A tryptophan, with its broad indole ring, was the most distinctive residue of this site on a DNA-binding LysR family transcriptional regulator from Pseudomonadota. Every structure and effect described here came from computer prediction, and none was measured.

Target sequence: MVEKHLGIRIFQRTTRSVSLTEAGAAFVARMRPALLEMDRAIESVNQFRDKPTGQIRINTSDWAAERIFPIVLSFMTAYPDVAIDIVSDGRLIDIVAEGFDAGLRLAENVPQDMIALPLGVDEALIIVAAPAYVACRTSPKAPADLLHHECIRIRLPGGGLLRWEVQSAGEQSWIDVHGRLIVGSSKLALQAAITGVGIAYVDARQAQPYLASGDLIQLLPDWTPPYGGVCLYYPRQRLPSAAFRAFVNHFKTHRSISSSAEARSPNATAEHEIAEP

Starting design, a 92-residue minibinder: MRDRDRRDFFFQNYEFALYFRMLARRLLQRWRRRPPDEFDDELDRELQEFLRDFGYYDDDYYERGRRRIEDIIDRYQRQGYDFFRRLMGYRR

Modelled complex:
Amino acid sequence: MVEKHLGIRIFQRTTRSVSLTEAGAAFVARMRPALLEMDRAIESVNQFRDKPTGQIRINTSDWAAERIFPIVLSFMTAYPDVAIDIVSDGRLIDIVAEGFDAGLRLAENVPQDMIALPLGVDEALIIVAAPAYVACRTSPKAPADLLHHECIRIRLPGGGLLRWEVQSAGEQSWIDVHGRLIVGSSKLALQAAITGVGIAYVDARQAQPYLASGDLIQLLPDWTPPYGGVCLYYPRQRLPSAAFRAFVNHFKTHRSISSSAEARSPNATAEHEIAEP
Amino acid sequence: MRDRDRRDFFFQNYEFALYFRMLARRLLQRWRRRPPDEFDDELDRELQEFLRDFGYYDDDYYERGRRRIEDIIDRYQRQGYDFFRRLMGYRR
């Protein structure tokens, strides 16, 4: 449509991607500030709107919904006239076409043209053991030392064993650990590790209560750094509803700021593009 | 009815989503260091083995998985270092 109106090609297509031509890039560079100024004009009248009302629909998965749920509940307390519909068995092909206001995904899975707000709660798989296991042994100092320990392995549904992924200086690799116990779930691996029978590779969130109590200690923490967790994502809207705008603002102020997640954002300039009301 | 075809199966199962992310991180690191045909062979082998380990034998899972990894690589090409850092979980 724009190409037909302007009489020049704005996009170029390869076998694997679509990108802007030089003319397309120049066009976008001129259009962006104009659209931002329109958004500012619209925003200038939002301060006169009535109380937020209506419905917000969020597409997610069960596990991601659990991450955001405390924020959702506190929002409902603050905004009693807004209904929230969380579809936790979510269809994820196109949230706009399916009538959702927002979705939850890991950052790499957020569509390129969407606004993405990190929750700030990191995801990690970590290496843990009971203090009693380590007390009788030399504690591992590098991943290769795990080859001299009893490692509790997890058999995946297809029969393969879970690989123990480690990272050093930005390089990801894995180690083929050994041990006499193989279980079918992270829950069982965690239970076994707590008893001191060996070292386990488990979800940090599931391990957290036992790390806090001292029943488990984390080993090799420099080799299993956390990574960014879920992001709330939504399209850039010219006229967001008062309800959705209030939700986004509530999310921004109540996400894991105690962990300094916003100050530790992988992109220090991301806040400039996500400056919503 | 199983609704896996209606869901993004790469995100619905927590363990699968995290482990697939780790596979993608390894493949992205290798993508820049290999000729395209050798990378394609490695991607095919690694993805099929990963899906088999999780019990996903249908060719549809392979095609969707390959498309997902190719999209991650394409984003890296467009967004450069910042997207790569988010994928690797690196923080300043």

That tryptophan, the target's Trp63, lay against binder Phe11 and Tyr14. The binder's second helix continued across the target's Glu123, Leu125 and Tyr227, with later helices making contacts on either side. All substitutions below were in the binder.

## Candidate 1

After p.Tyr57Met, p.Arg78Ala, p.Asp82Asn and p.Arg91Met, the binder was predicted to bind far more loosely, and no reliable complex emerged. Binder Arg91 had formed a salt bridge with target Asp122, which methionine cannot do. The other three positions had made little or no contact. The lost charge pair was a plausible cause, though it was never tested alone.

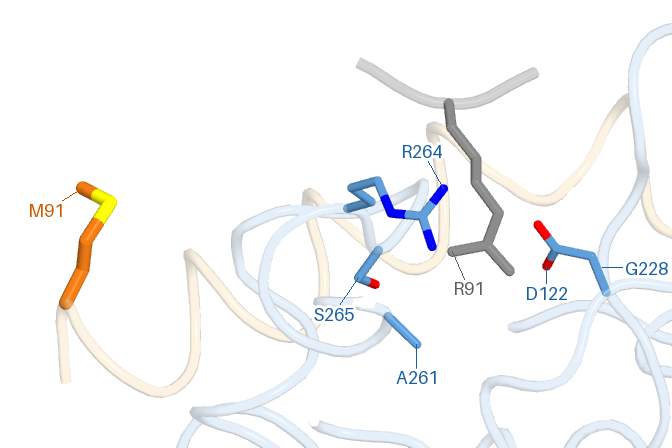
The p.Arg91Met substitution, overlaid on the earlier pose near target Asp122, with the old side chain gray, the new one orange and target residues blue. Dashes in these pictures mark polar contacts in a single prediction; the text follows the consensus of the predictions, so the two can differ.

## Candidate 2

In the p.Met22Arg variant, the modelled association was far weaker than in the current lead, with no dependable pose. Binder Met22 had packed against target Glu165 and Tyr227. Although a glutamate might seem to invite arginine, this spot probably suited a neutral side chain, and target Arg163 was also nearby.

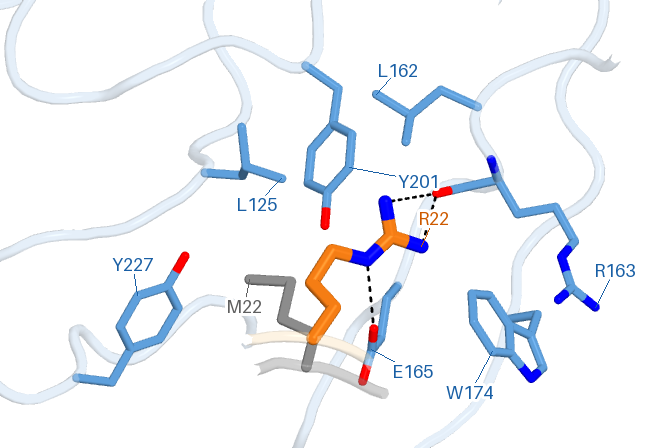
The p.Met22Arg substitution with target Arg163, Glu165 and Tyr227.

## Candidate 3

With p.Asp8Glu, predicted affinity was neither raised nor lowered. The longer acid, in a binder loop, rested on target Arg91 instead of Leu92. Elsewhere, binder Ala17 gained contact with target Trp63, while binder Arg68 lost its hydrogen bond to target Asn109. The starting design remained the current lead.

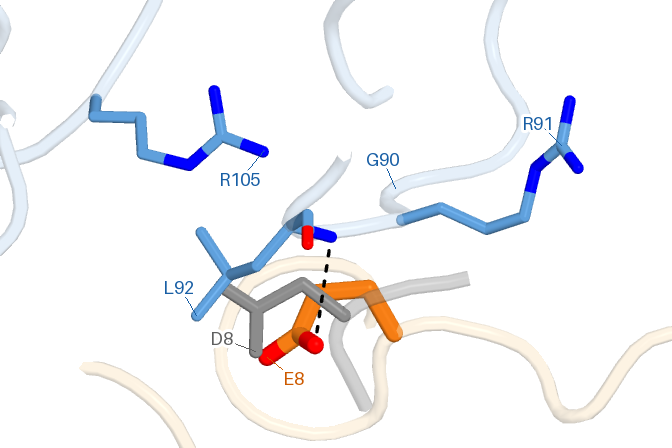
The p.Asp8Glu substitution with target Arg91 and Leu92.

## Candidate 4

For p.Glu46Asp with p.Gly89Tyr, the computed verdict was much worse, and the binder found no convincing placement. Binder Glu46, in the third helix, had paired with target Arg163, a reach that aspartate might not manage. Binder Gly89 had skimmed target Pro226, Tyr227 and Gly228, where a ring might not fit. Either could have been responsible.

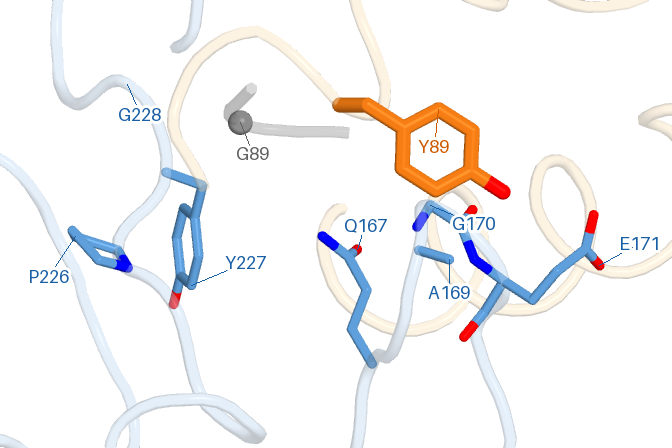
The p.Gly89Tyr substitution, overlaid on the earlier pose near target Pro226, Tyr227 and Gly228.

## Candidate 5

The mutant carrying p.Ala17Met, p.Met22Lys, p.Phe54Lys and p.Arg68Tyr was expected to bind far less avidly than the current lead, and gave no trustworthy pose. Lysines replaced two nonpolar binder residues: Met22, and Phe54, which had rested on target Leu156. Position 17 grew beside target Trp63, and position 68 gave up the arginine that had bonded to target Asn109. The positive charge at 22 echoed candidate 2, but blame could not be assigned.

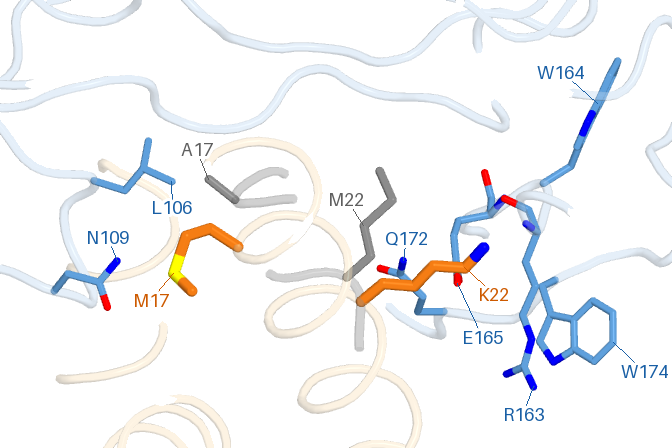
The p.Met22Lys and p.Ala17Met substitutions, overlaid on the earlier pose near target Leu106, Arg163 and Glu165.

## Candidate 6

After p.Leu18Met, the binder was predicted to bind more tightly. Leucine, in the second helix, had packed against target Glu123; methionine kept that contact and also reached target Tyr227. Its longer, unbranched chain probably allowed it to span the two, and sulfur packs well against aromatic rings. This candidate became the current lead.

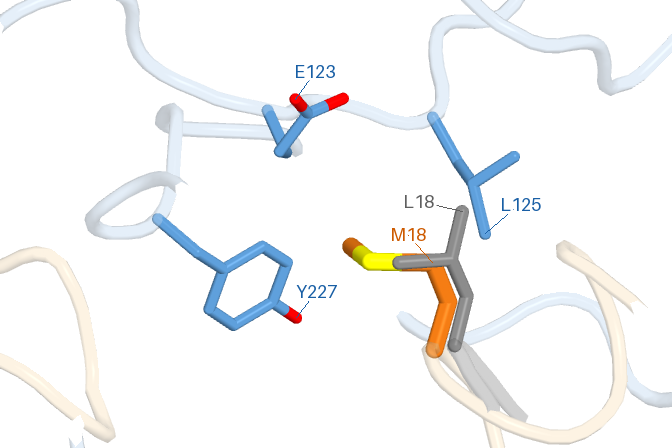
The p.Leu18Met substitution with target Glu123, Leu125 and Tyr227.

## Candidate 7

In the variant with p.Ala17Asp and p.Leu87Arg, computed binding was far weaker than in the current lead, and the pose was unresolved. Binder Ala17 had packed on target Trp63, and binder Leu87, in the fifth helix, on target Glu108. Both nonpolar side chains became charged, which may have made them costly to bury.

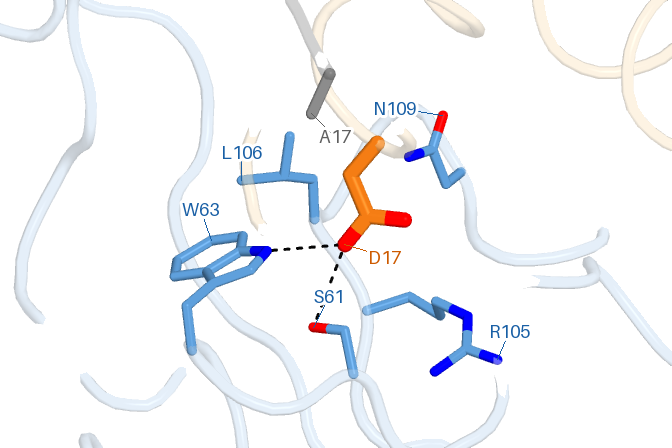
The p.Ala17Asp substitution with target Trp63, Arg105 and Leu106.

## Candidate 8

With p.Ala17Val and p.Leu87Asp, predicted affinity was sharply lowered. The binder shifted, neither new residue held a steady contact, and binder Phe11 lost its backbone hydrogen bond to target Trp63. Branched valine may have crowded that tryptophan, or aspartate may have been repelled by target Glu108. Every replacement of binder Ala17 had fared badly, though always alongside other substitutions.

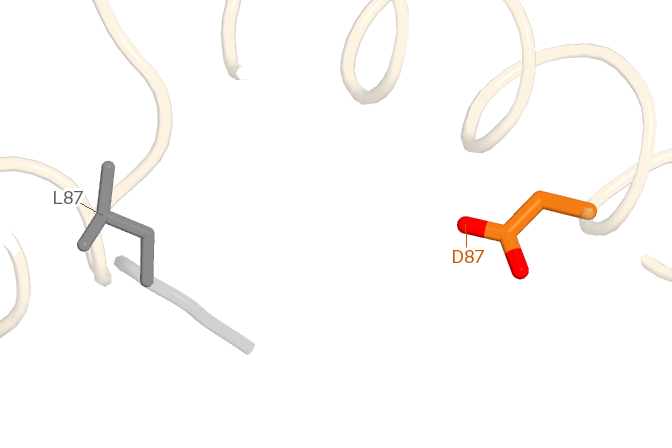
The p.Leu87Asp substitution, with the old binder overlaid on the new pose and no target residue close enough to draw.

## Candidate 9

For p.Gln12Gly with p.Tyr57Asp, the computed verdict was no real difference. Glycine gave up the packing of binder Gln12 on target Ser61, and position 57 lost its faint touch on target Gly158. Meanwhile, binder Arg7 and Phe11 gained contacts with target Gly90, perhaps compensating. The pair was not kept.

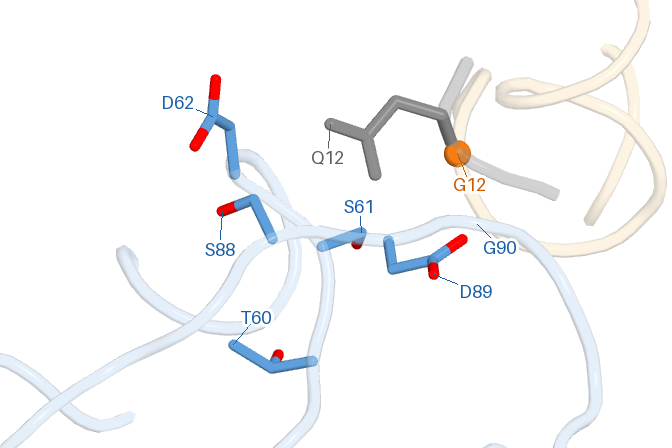
The p.Gln12Gly substitution with target Ser61 and Gly90.

## Candidate 10

The mutant combining p.Tyr19Ser, p.Phe54Trp, p.Arg86Glu and p.Tyr90Phe was expected to bind much less avidly, with no credible complex. Binder Tyr19 had covered target Leu125, Leu162, Arg163 and Glu165 and hydrogen-bonded to the Arg163 backbone. Serine is too small to fill that space, making it the likeliest culprit. Position 54 had lain on target Leu156, while 86 and 90 had made little or no contact.

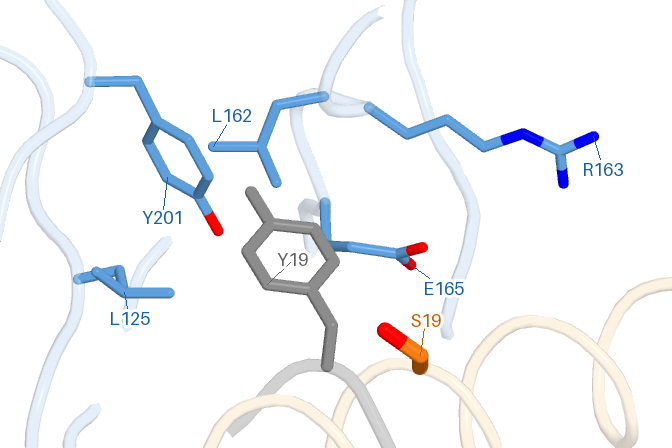
The p.Tyr19Ser substitution, overlaid on the earlier pose among target Leu125, Leu162, Arg163 and Glu165.

## Candidate 11

After p.Arg78Glu, the binder was predicted to bind as before. Arginine, in the fourth helix, had only brushed target Gln112, whereas glutamate hydrogen-bonded to it. Binder Leu87 also moved from target Glu108 to Ala107. A surface hydrogen bond competes with water, which may explain the lack of gain. The current lead stood.

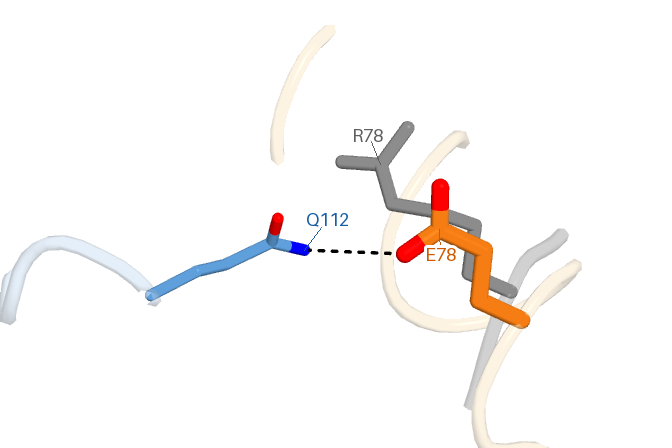
The p.Arg78Glu substitution with target Gln112.

## Candidate 12

In the variant with p.Phe10Asp, p.Gln12Gly, p.Tyr14Phe and p.Phe54Trp, modelled binding was stronger than in the current lead. Binder position 14 lost its hydrogen bond to target Glu123 but, as phenylalanine, packed on Glu123 and Leu125 as well as Trp63 and Asp203. The larger ring at binder position 54 reached target Leu162 in addition to Leu156. Positions 10 and 12 touched the target only lightly.

The pose shifted, and binder Glu15 gained a hydrogen bond to target Ser186. Broader aromatic packing was a reasonable explanation, but no substitution was isolated. All four were carried forward.

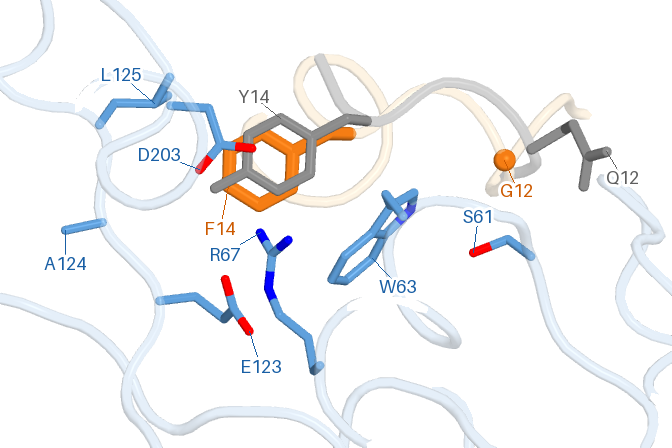
The p.Tyr14Phe and p.Gln12Gly substitutions with target Ser61, Trp63, Glu123, Leu125 and Asp203.

## Candidate 13

With p.Gln79Glu and p.Leu87Phe, predicted affinity was essentially unchanged. Binder position 79 stayed marginal, while phenylalanine at 87 restored packing on target Glu108 that leucine had by then lost. As the pose moved, however, binder Phe14, Met18 and Trp54 lost contact with target Glu123, Tyr227 and Leu162, respectively. Gains and losses apparently balanced, and neither substitution was retained.

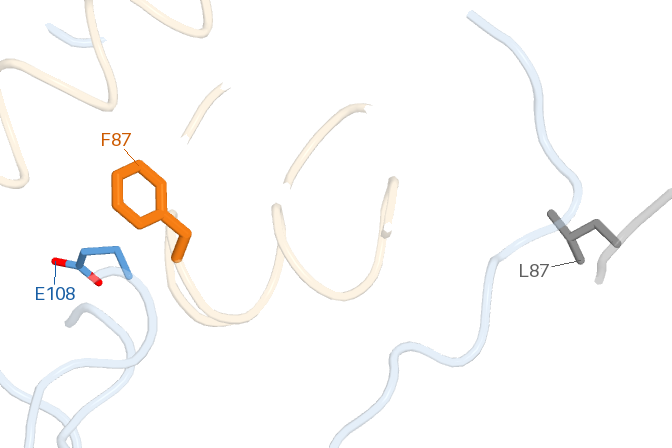
The p.Leu87Phe substitution beside target Glu108, with the old binder overlaid on the new pose.

## Candidate 14

For p.Asp8Tyr, the computed verdict was no appreciable difference. Aspartate had packed on target Arg91; tyrosine added target Gly90, with a shift in pose. Since glutamate had also made no difference here, this loop position seemed tolerant of both size and charge. Aspartate stayed.

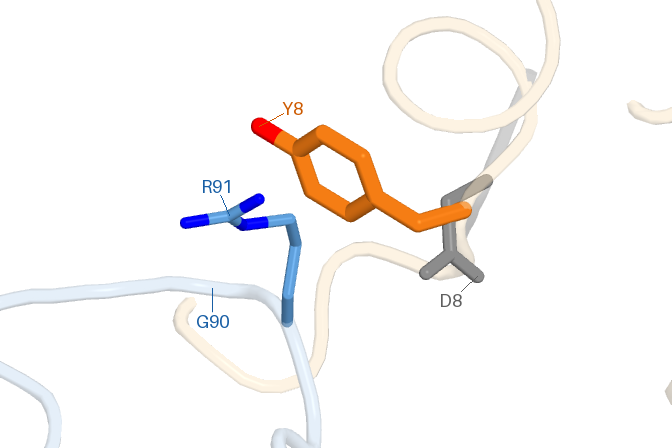
The p.Asp8Tyr substitution beside target Gly90 and Arg91, with the old binder overlaid on the new pose.

## Candidate 15

The mutant bearing p.Arg6Asp, p.Tyr19Asp, p.Arg21His and p.Arg85Glu was expected to bind far less avidly, and could not be placed reliably. Binder Tyr19 again lost its ring, this time for an acid near target Glu165. Binder Arg21 had packed on target Leu106 and Tyr227, formed a salt bridge with Glu108 and bonded to the Gly228 backbone. Histidine, shorter and mostly neutral, was unlikely to do all that. Positions 6 and 85 were peripheral, so suspicion fell on 19 and 21.

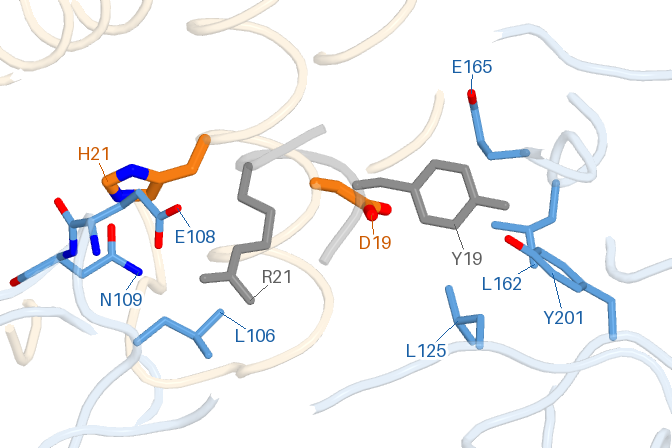
The p.Tyr19Asp and p.Arg21His substitutions, overlaid on the earlier pose near target Leu106, Glu108, Leu125 and Glu165.

## Candidate 16

After p.Arg25Met and p.Tyr57Phe, the binder was predicted to bind more tightly. Binder position 25 packed on target Tyr227 before and after, and position 57 still only grazed target Gly158. The pose shifted, but these contacts did not explain the gain. Methionine may have offered the same packing without the cost of burying a charge. Both substitutions were kept.

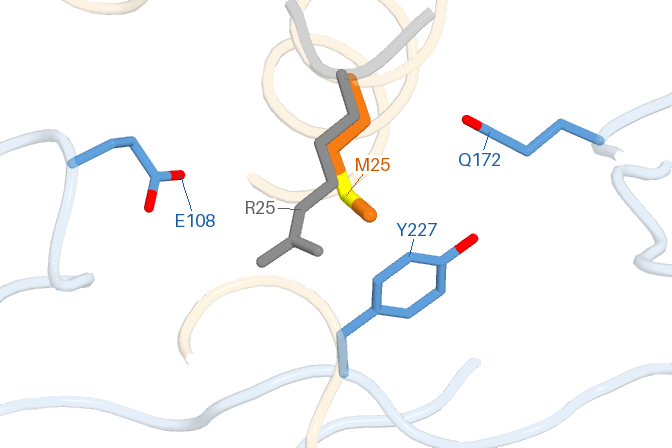
The p.Arg25Met substitution with target Glu108, Gln172 and Tyr227.

## The resulting design

Candidate 16 was the best overall, with a confidently modelled interface and predicted binding far better than at the start. It carried p.Phe10Asp, p.Gln12Gly, p.Tyr14Phe, p.Leu18Met, p.Arg25Met, p.Phe54Trp and p.Tyr57Phe.

Final sequence: MRDRDRRDFDFGNFEFAMYFRMLAMRLLQRWRRRPPDEFDDELDRELQEFLRDWGYFDDDYYERGRRRIEDIIDRYQRQGYDFFRRLMGYRR

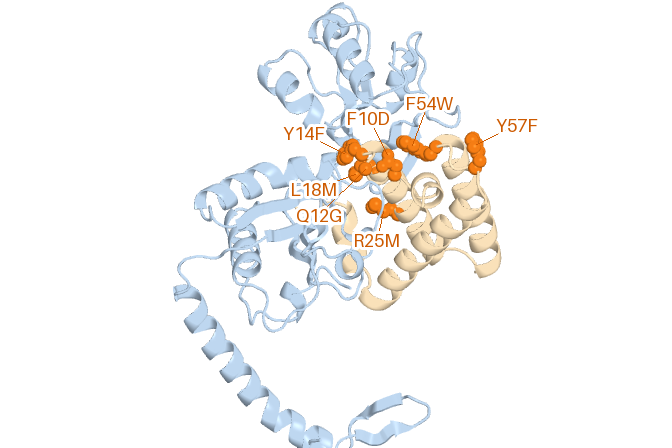
The final complex, with the target pale blue, the binder pale orange and side chains that differ from the start as orange spheres.

## What the predictions favored

The predictions favored an interface centered on the binder's second helix, with methionines at 18, 22 and 25 against target Tyr227. Of these, only 18 and 22 were tested alone. The favored design also placed aromatic rings at binder position 14 against target Trp63, at 19 over target Leu125 and Leu162, and at 54 against target Leu156 and Leu162.

Around this core it kept complementary charges: binder Arg21, Arg26, Arg33 and Glu49 paired with target Glu108, Glu165, Glu171 and Arg163, respectively. Binder positions 8 and 78 tolerated change, but their new contacts brought no predicted gain.

The clearest thing to avoid was a positive charge at binder position 22. Less certainly, because the substitutions came in groups, the predictions disfavored anything larger than alanine at 17, a small polar residue at 19, loss of arginine at 21 and a charge at 87.